The target was the molybdopterin synthase sulfur carrier subunit from an Acidobacteriota bacterium, or possibly one domain of it. Its binding site combined several strands and their neighbouring loops with a helical stretch near the C-terminus.

Target sequence: MRVNIRVFARLRDIVGAAELDRDVPTGTTAQRLWEDLVEEFPDISTYTGSISTAVNAEYAKMETVLDDGDEVAFLPPVSGGEVPGSHWVRLCLKN

The starting design was a minibinder of 82 residues in three helices: DEEKFYDAMLQFLSNLAAKLEEAYDEGDEEDFMILFRMLKSFLKHLKELAKDGPSKMYEKIVKEVEKLYRKFKKLFKKIKNQ

Predicted starting complex, target first:
């Protein structure tokens, strides 16, 4: 089956493209797709465990099983040593 | 497990908001439009969970995501009017 992969920010710089098309086995998960990308682009491995995933513009768990024609987006955290978005959201929730 | 799911959603929201700001500041209209659609879809999903689901914790997230949605909707309109 064929899926579209969209990457942002640092992932785009490493991958060299904003989107990729890949053929994957039926039953492939977002996690497996990420692992396949790490094999192709080892430098993205630093985001494993902190990457956020969306399928067809909806939040998805890494365990999500993909379907033919799905668009999978990987959103890395902002670099800088801590989880910057976590801090920002915590400030919003406090206020 | 529920706490881990909640933390994963906050991380997703945080990453999404940060990427929206970066795309806007860099003038990356294509990325901004895609990310904004993700935010809109995320809010719709959260509202369904809050309305039909058993958990009150989603109500607080819905309010914060609505604030973010209004902020980035204004920025989205500026991009479309350029």
């Amino acid at each position: 089956m064929r899926v579209n992969i969209r990457v942002f920010a640092r992932l785009r710089d490493i991958v060299g493209a904003a989107e990729l098309d890949r053929d994957v086995p039926t039953g492939t998960t977002a996690q497996r797709l990420w692992e396949d990308l790490v094999e192709e682009f080892p430098d993205i491995s630093t985001y494993t465990g902190s990457i956020s995933t969306a399928v067809n513009a909806e939040y998805a768990k890494m365990e999500t099983v993909l379907d033919d024609g799905d668009e999978v987006a990987f959103l890395p955290p902002v670099s800088g040593g801590e989880v910057p978005g976590s801090h920002w959201v915590r400030l919003c929730l406090k206020n | 497990d529920e706490e881990k799911f909640y933390d994963a959603m906050l991380q997703f929201l945080s990453n999404l908001a940060a990427k929206l700001e970066e795309a806007y500041d860099e003038g990356d209209e294509e990325d901004f439009m895609i990310l904004f659609r993700m935010l809109k879809s995320f809010l719709k999903h959260l509202k369904e969970l809050a309305k039909d689901g058993p958990s009150k914790m989603y109500e607080k997230i819905v309010k914060e995501v609505e604030k973010l949605y209004r902020k980035f909707k204004k920025l989205f309109k500026k991009i479309k009017n350029q």

All structures and changes in binding came from a model's predictions, and none was measured experimentally.

At the start, binder helix 1 ran past the target's Tyr59, Ser52 and Pro76 and also met its C-terminal helix. Helix 2 lay over the target's Arg6, Phe8 and Ala57, while helix 3 rested against its Trp88, Cys92 and Leu93. Each round made substitutions in the working design, meaning the best one so far, and was compared with it. Residues belong to the binder unless assigned to the target.

Round 1 changed Lys19 to Tyr in helix 1 and Arg37 to Lys in helix 2, and predicted binding improved. Like the lysine, Tyr19 touched the target's Ala9 and Pro76 and hydrogen-bonded to that proline's backbone, but it also reached the target's Leu75 and Val78. An aromatic ring plausibly suited this nonpolar patch better than a flexible, charged chain. Lys37 settled against target Ala57, which the arginine had only grazed, while Leu16, Ile34 and Met38 lost some packing. Both substitutions were kept, their separate contributions unknown.

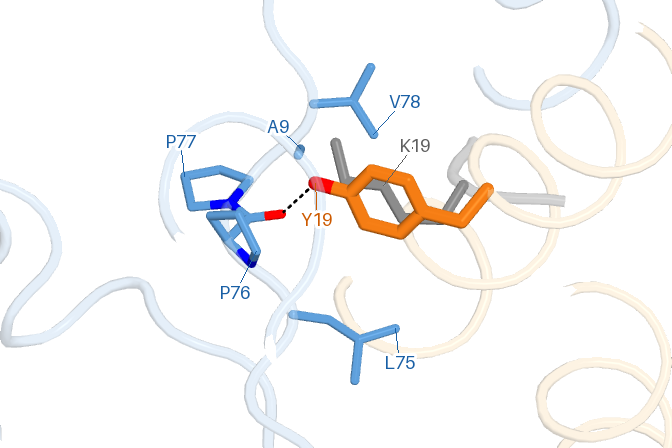
Lys19 to Tyr, with the old side chain in gray, the new one in orange, and target Ala9, Leu75, Pro76, Pro77 and Val78 in blue. The close-ups each come from a single predicted structure, whose polar contacts are dashed; a bond that most other predictions lack is treated as absent in the text.

In round 2, Ser41 to Arg in helix 2 and Lys71 to Tyr in helix 3 gave a design that ranked better. The serine had scarcely reached the target's Ala57 and Glu58, whereas the longer arginine lay against them and hydrogen-bonded to the backbone of target Asn56. Position 71 had no stable contact before or after, and Glu21 gained one with target Pro84. The clearest new contacts were arginine's, but the pairing left the source of the gain open. Both substitutions entered the working design.

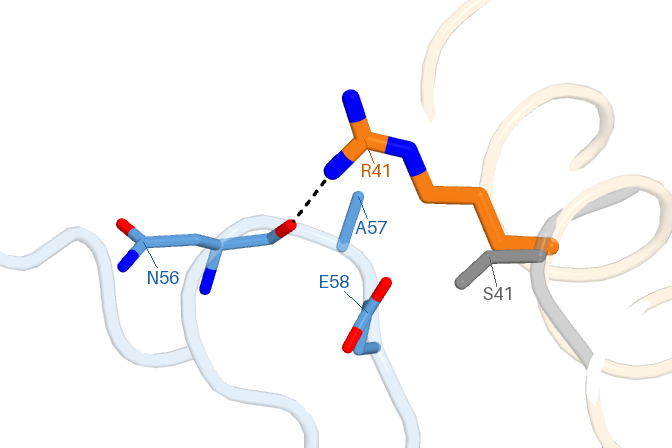
Ser41 to Arg, beside target Asn56, Ala57 and Glu58.

Round 3 made a single substitution in helix 1, Phe12 to Tyr, and predicted affinity was higher. Either ring sat against the target's Ala54 and Tyr59. Elsewhere, Glu21 left target Pro84, and Lys60 lost a hydrogen bond to the backbone of target Cys92. The added hydroxyl may have suited a partly polar setting, but the contacts did not explain the gain. Tyr12 was carried forward.

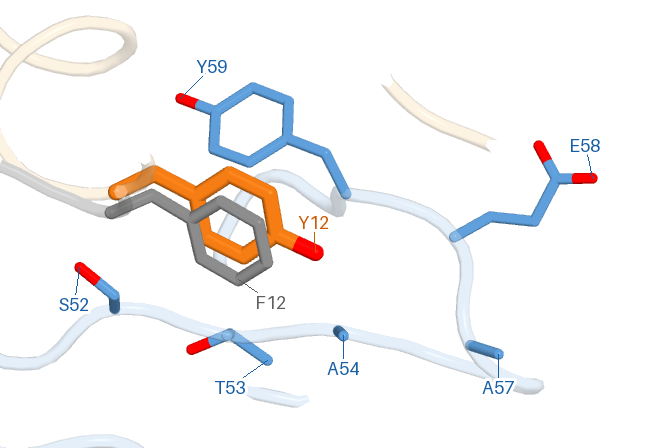
Phe12 to Tyr, with target residues including Ser52, Ala54 and Tyr59.

Round 4 tried Arg41 to Tyr and Tyr71 to Trp, which left predicted binding essentially unchanged. Tyr41 still covered the target's Ala57 and Glu58 but gave up the hydrogen bond to its Asn56, suggesting that this bond was dispensable. Trp71 found no lasting partner where the tyrosine had brushed target Asn95. Neither substitution was kept.

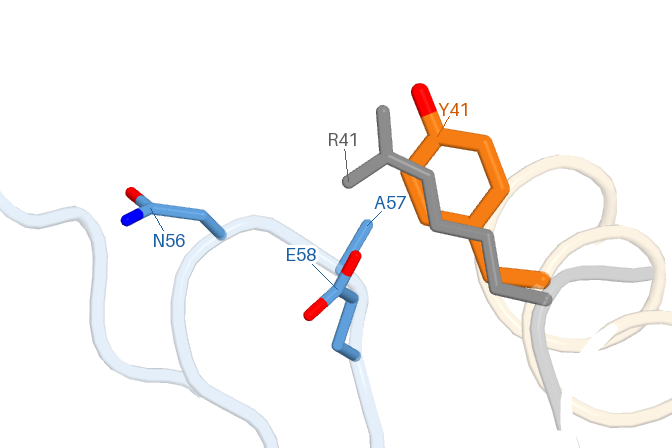
Arg41 to Tyr, next to target Asn56, Ala57 and Glu58.

With Lys37 to Leu and Met38 to Trp, both in helix 2, the round 5 design was predicted to bind far worse. Leu37 lost the lysine's contact with target Ala57. Methionine had rested on the target's Ala54 and Ala57, while tryptophan spread across its Arg6, Phe8, Ala57, Ala73 and Leu75. Meanwhile, the salt bridges from Glu30 and Asp31 to target Arg6 disappeared. The bulky indole may have disturbed that arginine or the seating of the helix, although the loss of Lys37 could also have mattered. The variant was discarded despite tryptophan's wider reach.

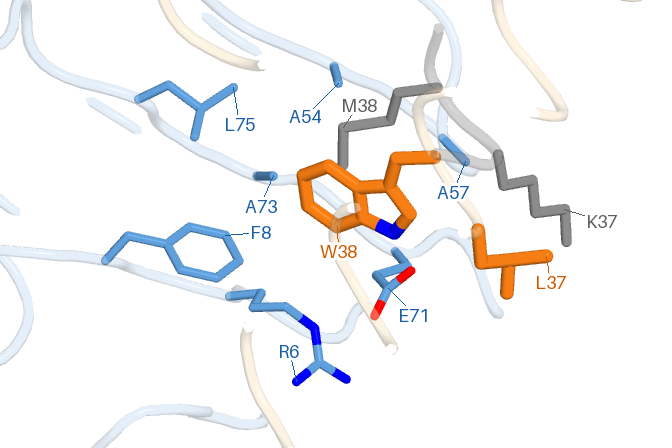
Met38 to Trp and Lys37 to Leu, with target residues including Arg6, Phe8, Ala57, Ala73 and Leu75.

Round 6 combined Glu21 to Lys in helix 1 with Leu35 to Val in helix 2, and it ranked worse. Reversing the charge at position 21 removed a salt bridge to target Lys94. The shorter Val35 still touched target Phe8, but Asp31 no longer did, and Asp28 lost its salt bridge to target Arg12. Either the charge reversal or valine, a branched residue less suited to helices, could have been responsible. Both were dropped.

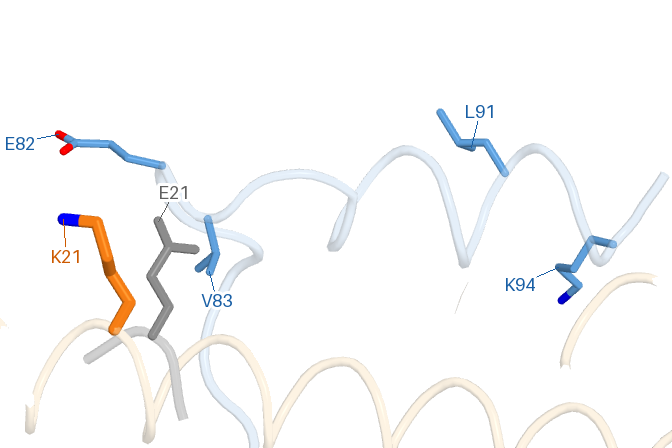
Glu21 to Lys, with target Glu82, Val83, Leu91 and Lys94.

Asn15 to Ser in helix 1 and His45 to Gln in helix 2 made the round 7 design more likely to bind, by the model. Ser15 stayed against target Leu75 and traded asparagine's hydrogen bond to target Ser52 for one to the backbone of target Pro76. The histidine had made no consistent contact, but Gln45 lay along target Glu58 and hydrogen-bonded to the backbone of target Tyr59. Tyr12 also gained contact with target Ser52. The new polar side chains may have had more suitable lengths for reaching exposed backbone groups, and both were retained.

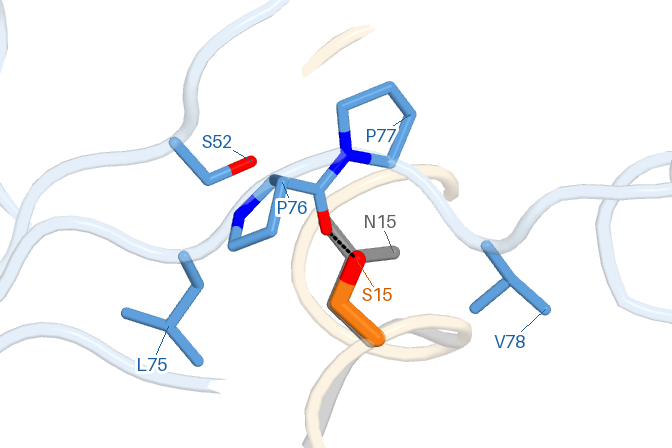
Asn15 to Ser, near target Ser52, Leu75, Pro76, Pro77 and Val78.

Round 8 changed Ala8 to Val in helix 1 and Glu64 to Ile in helix 3, with no clear change in predicted affinity. Valine, like alanine, only skimmed target Tyr59. Ile64 leaned on target Leu93, replacing glutamate's faint contact with the target's Trp88 and Val89. However, Phe5 came away from the target's Tyr59 and Lys61, and Tyr12 from its Ala54, so gains and losses may have cancelled. The working design stayed as it was.

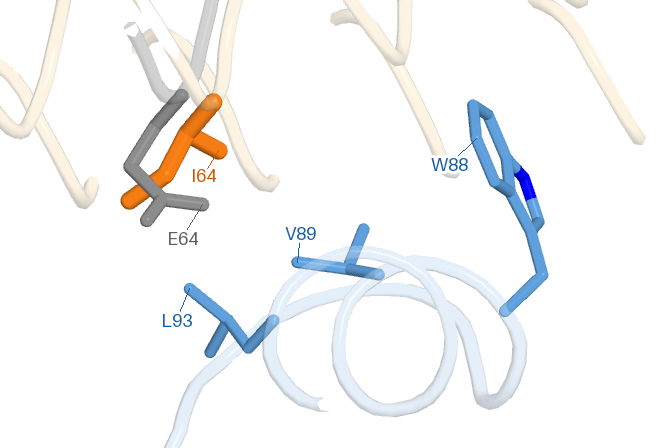
Glu64 to Ile, with target Trp88, Val89 and Leu93.

In round 9, Tyr12 to Met and Ala17 to Leu, both in helix 1, reduced predicted binding. Met12 kept the contacts with the target's Ser52 and Tyr59 but not its Ala54, and Phe5 lost target Lys61. Leu17 reached the target's Gly85 and Val89, where alanine had had no regular partner. A flexible methionine may have filled the site less well than a flat ring, though crowding by leucine could not be excluded. The pair was rejected.

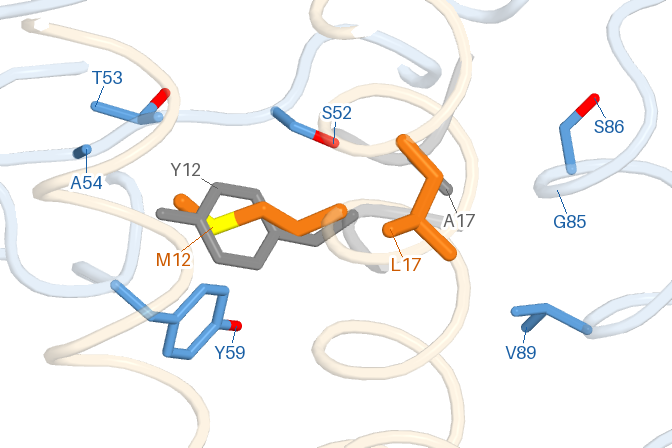
Tyr12 to Met and Ala17 to Leu, with target residues including Ser52, Ala54, Tyr59, Gly85 and Val89.

Round 10 exchanged neighbouring acids in helix 2, Glu30 to Asp and Asp31 to Glu, and ranked about the same. The shorter Asp30 lost a salt bridge to target Arg6 but also escaped the like charge of target Glu19. Glu31 kept the contact with target Phe8 and the salt bridge to target Arg12, while losing the one to target Arg6. Reduced repulsion may have offset the lost attraction, or these bridges may have contributed little. Neither change was adopted.

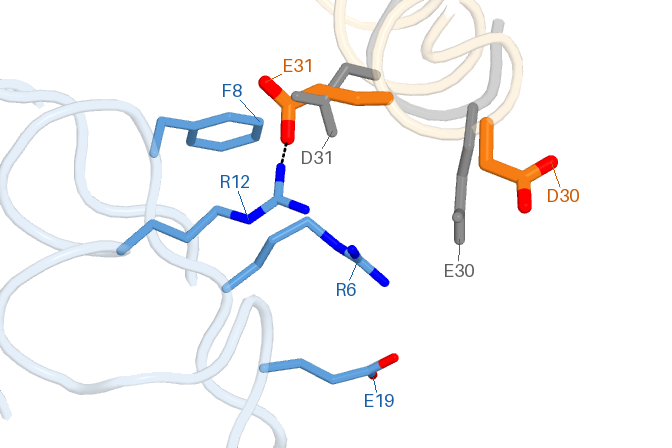
Asp31 to Glu and Glu30 to Asp, among target Arg6, Phe8, Arg12 and Glu19.

After Tyr19 to Phe and Glu30 to Arg in round 11, predicted binding was about level. Phe19 lost the hydrogen bond to the backbone of target Pro76, but held the same nonpolar patch and also touched the target's Phe8 and Val78. This suggested that the ring mattered more than the hydroxyl. Arg30 inverted glutamate's situation, pairing with target Glu19 while sitting near the like charge of target Arg6. The working design kept Tyr19 and Glu30.

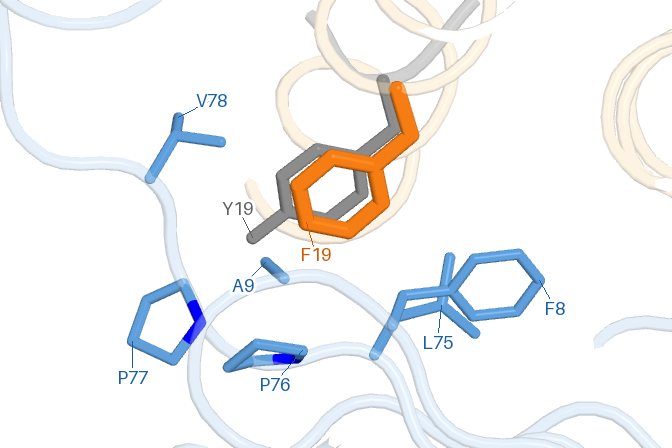
Tyr19 to Phe, with target Phe8, Ala9 and Leu75 through Val78.

Round 12 brought Glu21 to Gln and Glu64 to Lys, and the result was predicted to bind better. Glu21 had no persistent contact by this stage, whereas Gln21 rested on target Gly85. Lys64 exchanged glutamate's marginal contacts for hydrogen bonds to the backbone of the target's Cys92 and Leu93. Carbonyls at the end of a helix often favor a positive donor, which may have helped here. Lys67 also met target Cys92, and Asp28 lost its salt bridge to target Arg12. The substitutions went forward together.

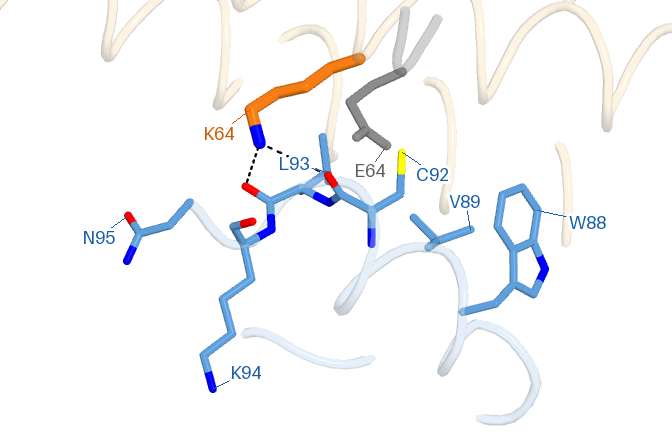
Glu64 to Lys, with target Trp88, Val89 and Cys92 through Asn95.

Tyr12 to Ala, paired in round 13 with Phe72 to Asn in helix 3, lowered predicted affinity. Ala12 still touched target Tyr59 but no longer reached the target's Ser52 or Ala54, and its neighbours Gln11, Leu13 and Ser15 also lost contacts. Asn72 gave up a glancing contact with target Val89. The result agreed with round 9 in suggesting a need for a ring at position 12, though removing Phe72 might also have weakened the binder's own core. Neither substitution was retained.

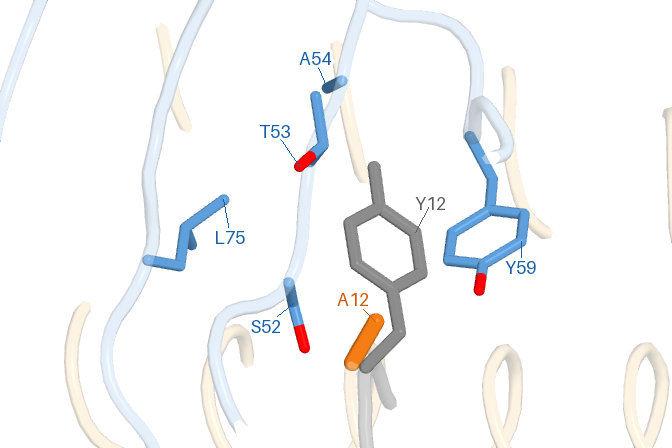
Tyr12 to Ala, with target Ser52, Thr53, Ala54, Tyr59 and Leu75.

Round 14 changed Met9 to Leu and Ala18 to Ile in helix 1, and the design ranked better. Leu9 sat against target Tyr59, as methionine had. Ala18 had touched only target Val78, while isoleucine extended to the target's Arg90 and Leu93 as well. Ser14 and Ala17 also gained contact with target Leu93, and Tyr71 with target Val89. The larger hydrophobic side chain plausibly filled a space between the target's loop and C-terminal helix, although Leu9 may have contributed. Both joined the working design.

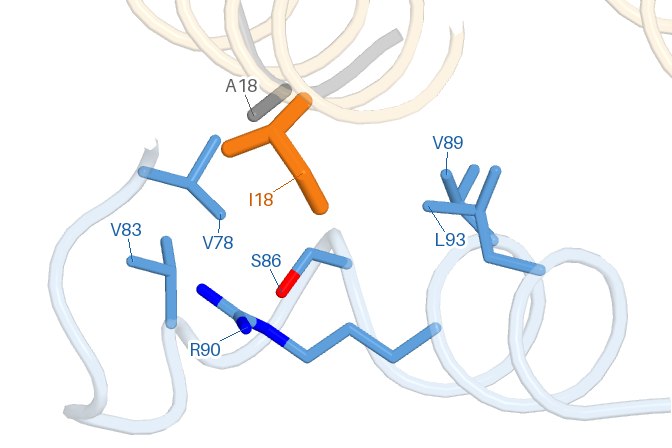
Ala18 to Ile, with target residues including Val78, Arg90 and Leu93.

Ser14 to Lys in helix 1, tested alone in round 15, made no appreciable difference to predicted binding. Either residue lay against target Leu93, and Tyr19 lost a hydrogen bond to the backbone of target Pro77. The added charge found no partner, which may be why it brought no benefit. Ser14 stayed.

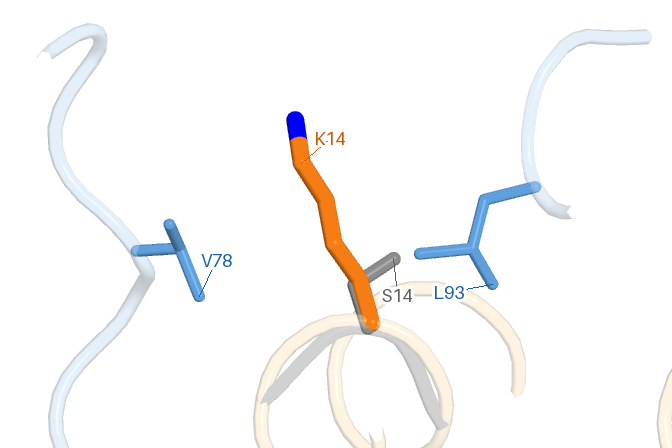
Ser14 to Lys, beside target Val78 and Leu93.

In round 16, Leu35 to Ala in helix 2 and Lys60 to Glu in helix 3 left the design less likely to bind, by the model. Alanine lost leucine's contact with target Phe8, while Glu60 lost only a slight touch on target Asn95. Tyr19 also left the target's Ala9 and Leu75, and hydrogen-bonded to its Arg12 instead of its Pro76 backbone. Taken with round 6, this suggested that Leu35 helped to organize the surrounding interface, although each round also included a charge reversal. The variant was set aside.

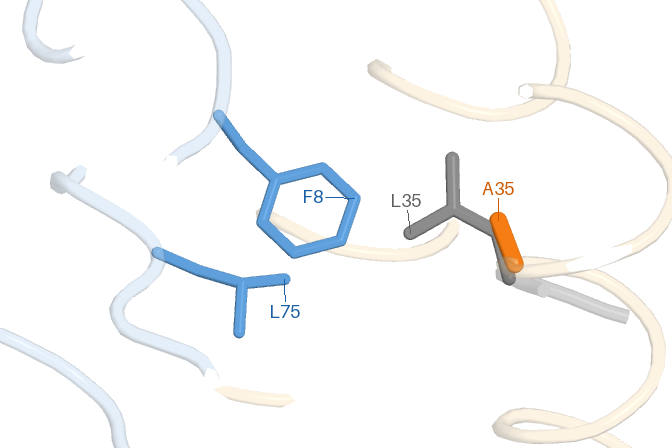
Leu35 to Ala, with target Phe8 and Leu75.

Round 17 returned Arg41 to Ser and changed Leu68 to Lys in helix 3, and predicted affinity held roughly steady. Ser41 kept contact with target Glu58 but lost target Ala57 and the hydrogen bond to target Asn56. Lys68 stayed on target Cys92 and lost target Trp88, which Ile18 now touched. As in round 4, arginine appeared not to be essential at position 41. The working design was left unchanged.

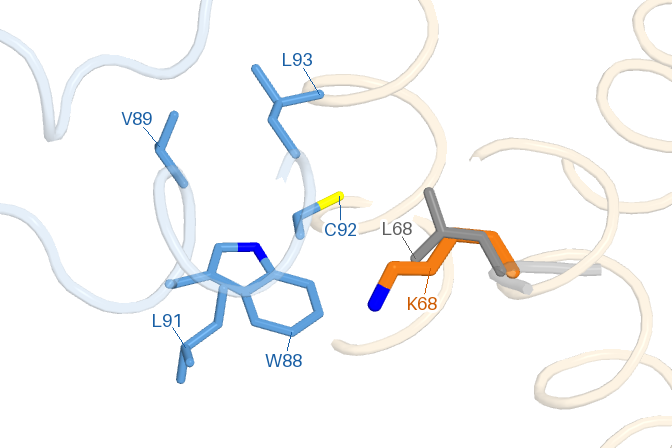
Leu68 to Lys, with target Trp88, Val89, Leu91, Cys92 and Leu93.

The best design overall was the one from round 14, which was predicted to bind far better than the start. It carried Leu9, Tyr12, Ser15, Ile18, Tyr19 and Gln21 in helix 1, Lys37, Arg41 and Gln45 in helix 2, and Lys64 and Tyr71 in helix 3.

Final sequence: DEEKFYDALLQYLSSLAIYLQEAYDEGDEEDFMILFKMLKRFLKQLKELAKDGPSKMYEKIVKKVEKLYRYFKKLFKKIKNQ

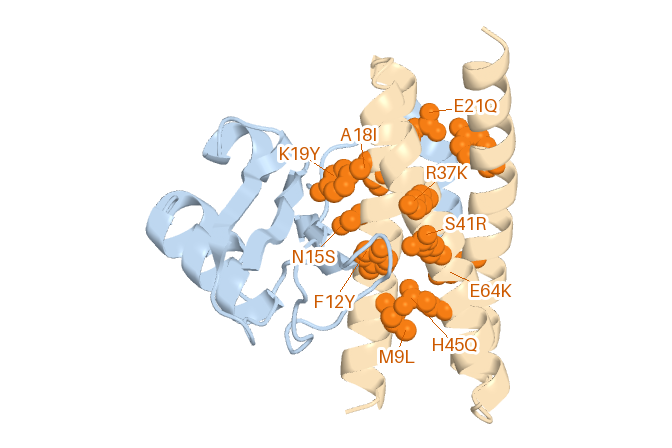
The final complex, with the target in pale blue, the binder in pale orange, and side chains that differ from the start as orange spheres.

The predictions favored a binder with aromatic anchors on helix 1. Tyrosine at position 12, against the target's Ser52, Ala54 and Tyr59, was the only gain isolated by a single substitution, so the other preferences were inferred from pairs. Position 19 suited tyrosine or phenylalanine over the target's Ala9, Leu75 and Pro76. Aliphatic side chains complemented these rings, with isoleucine at 18 between the target's Val78 and Leu93, and leucine at 35 on its Phe8. Around them, the model favored polar residues able to reach target backbone, namely serine at 15, glutamine at 45 and lysine at 64, along with neutral glutamine at 21. Either acid served at 31, opposite target Arg12, and positions 14, 30 and 41 tolerated quite different side chains.

The predictions argued against removing the ring at 12 or shortening Leu35, and the accompanying charge reversals at 21 and 60 remained suspect. They weighed most heavily against tryptophan at 38 combined with leucine at 37, where the slimmer methionine and the lysine were preferred beside target Ala57.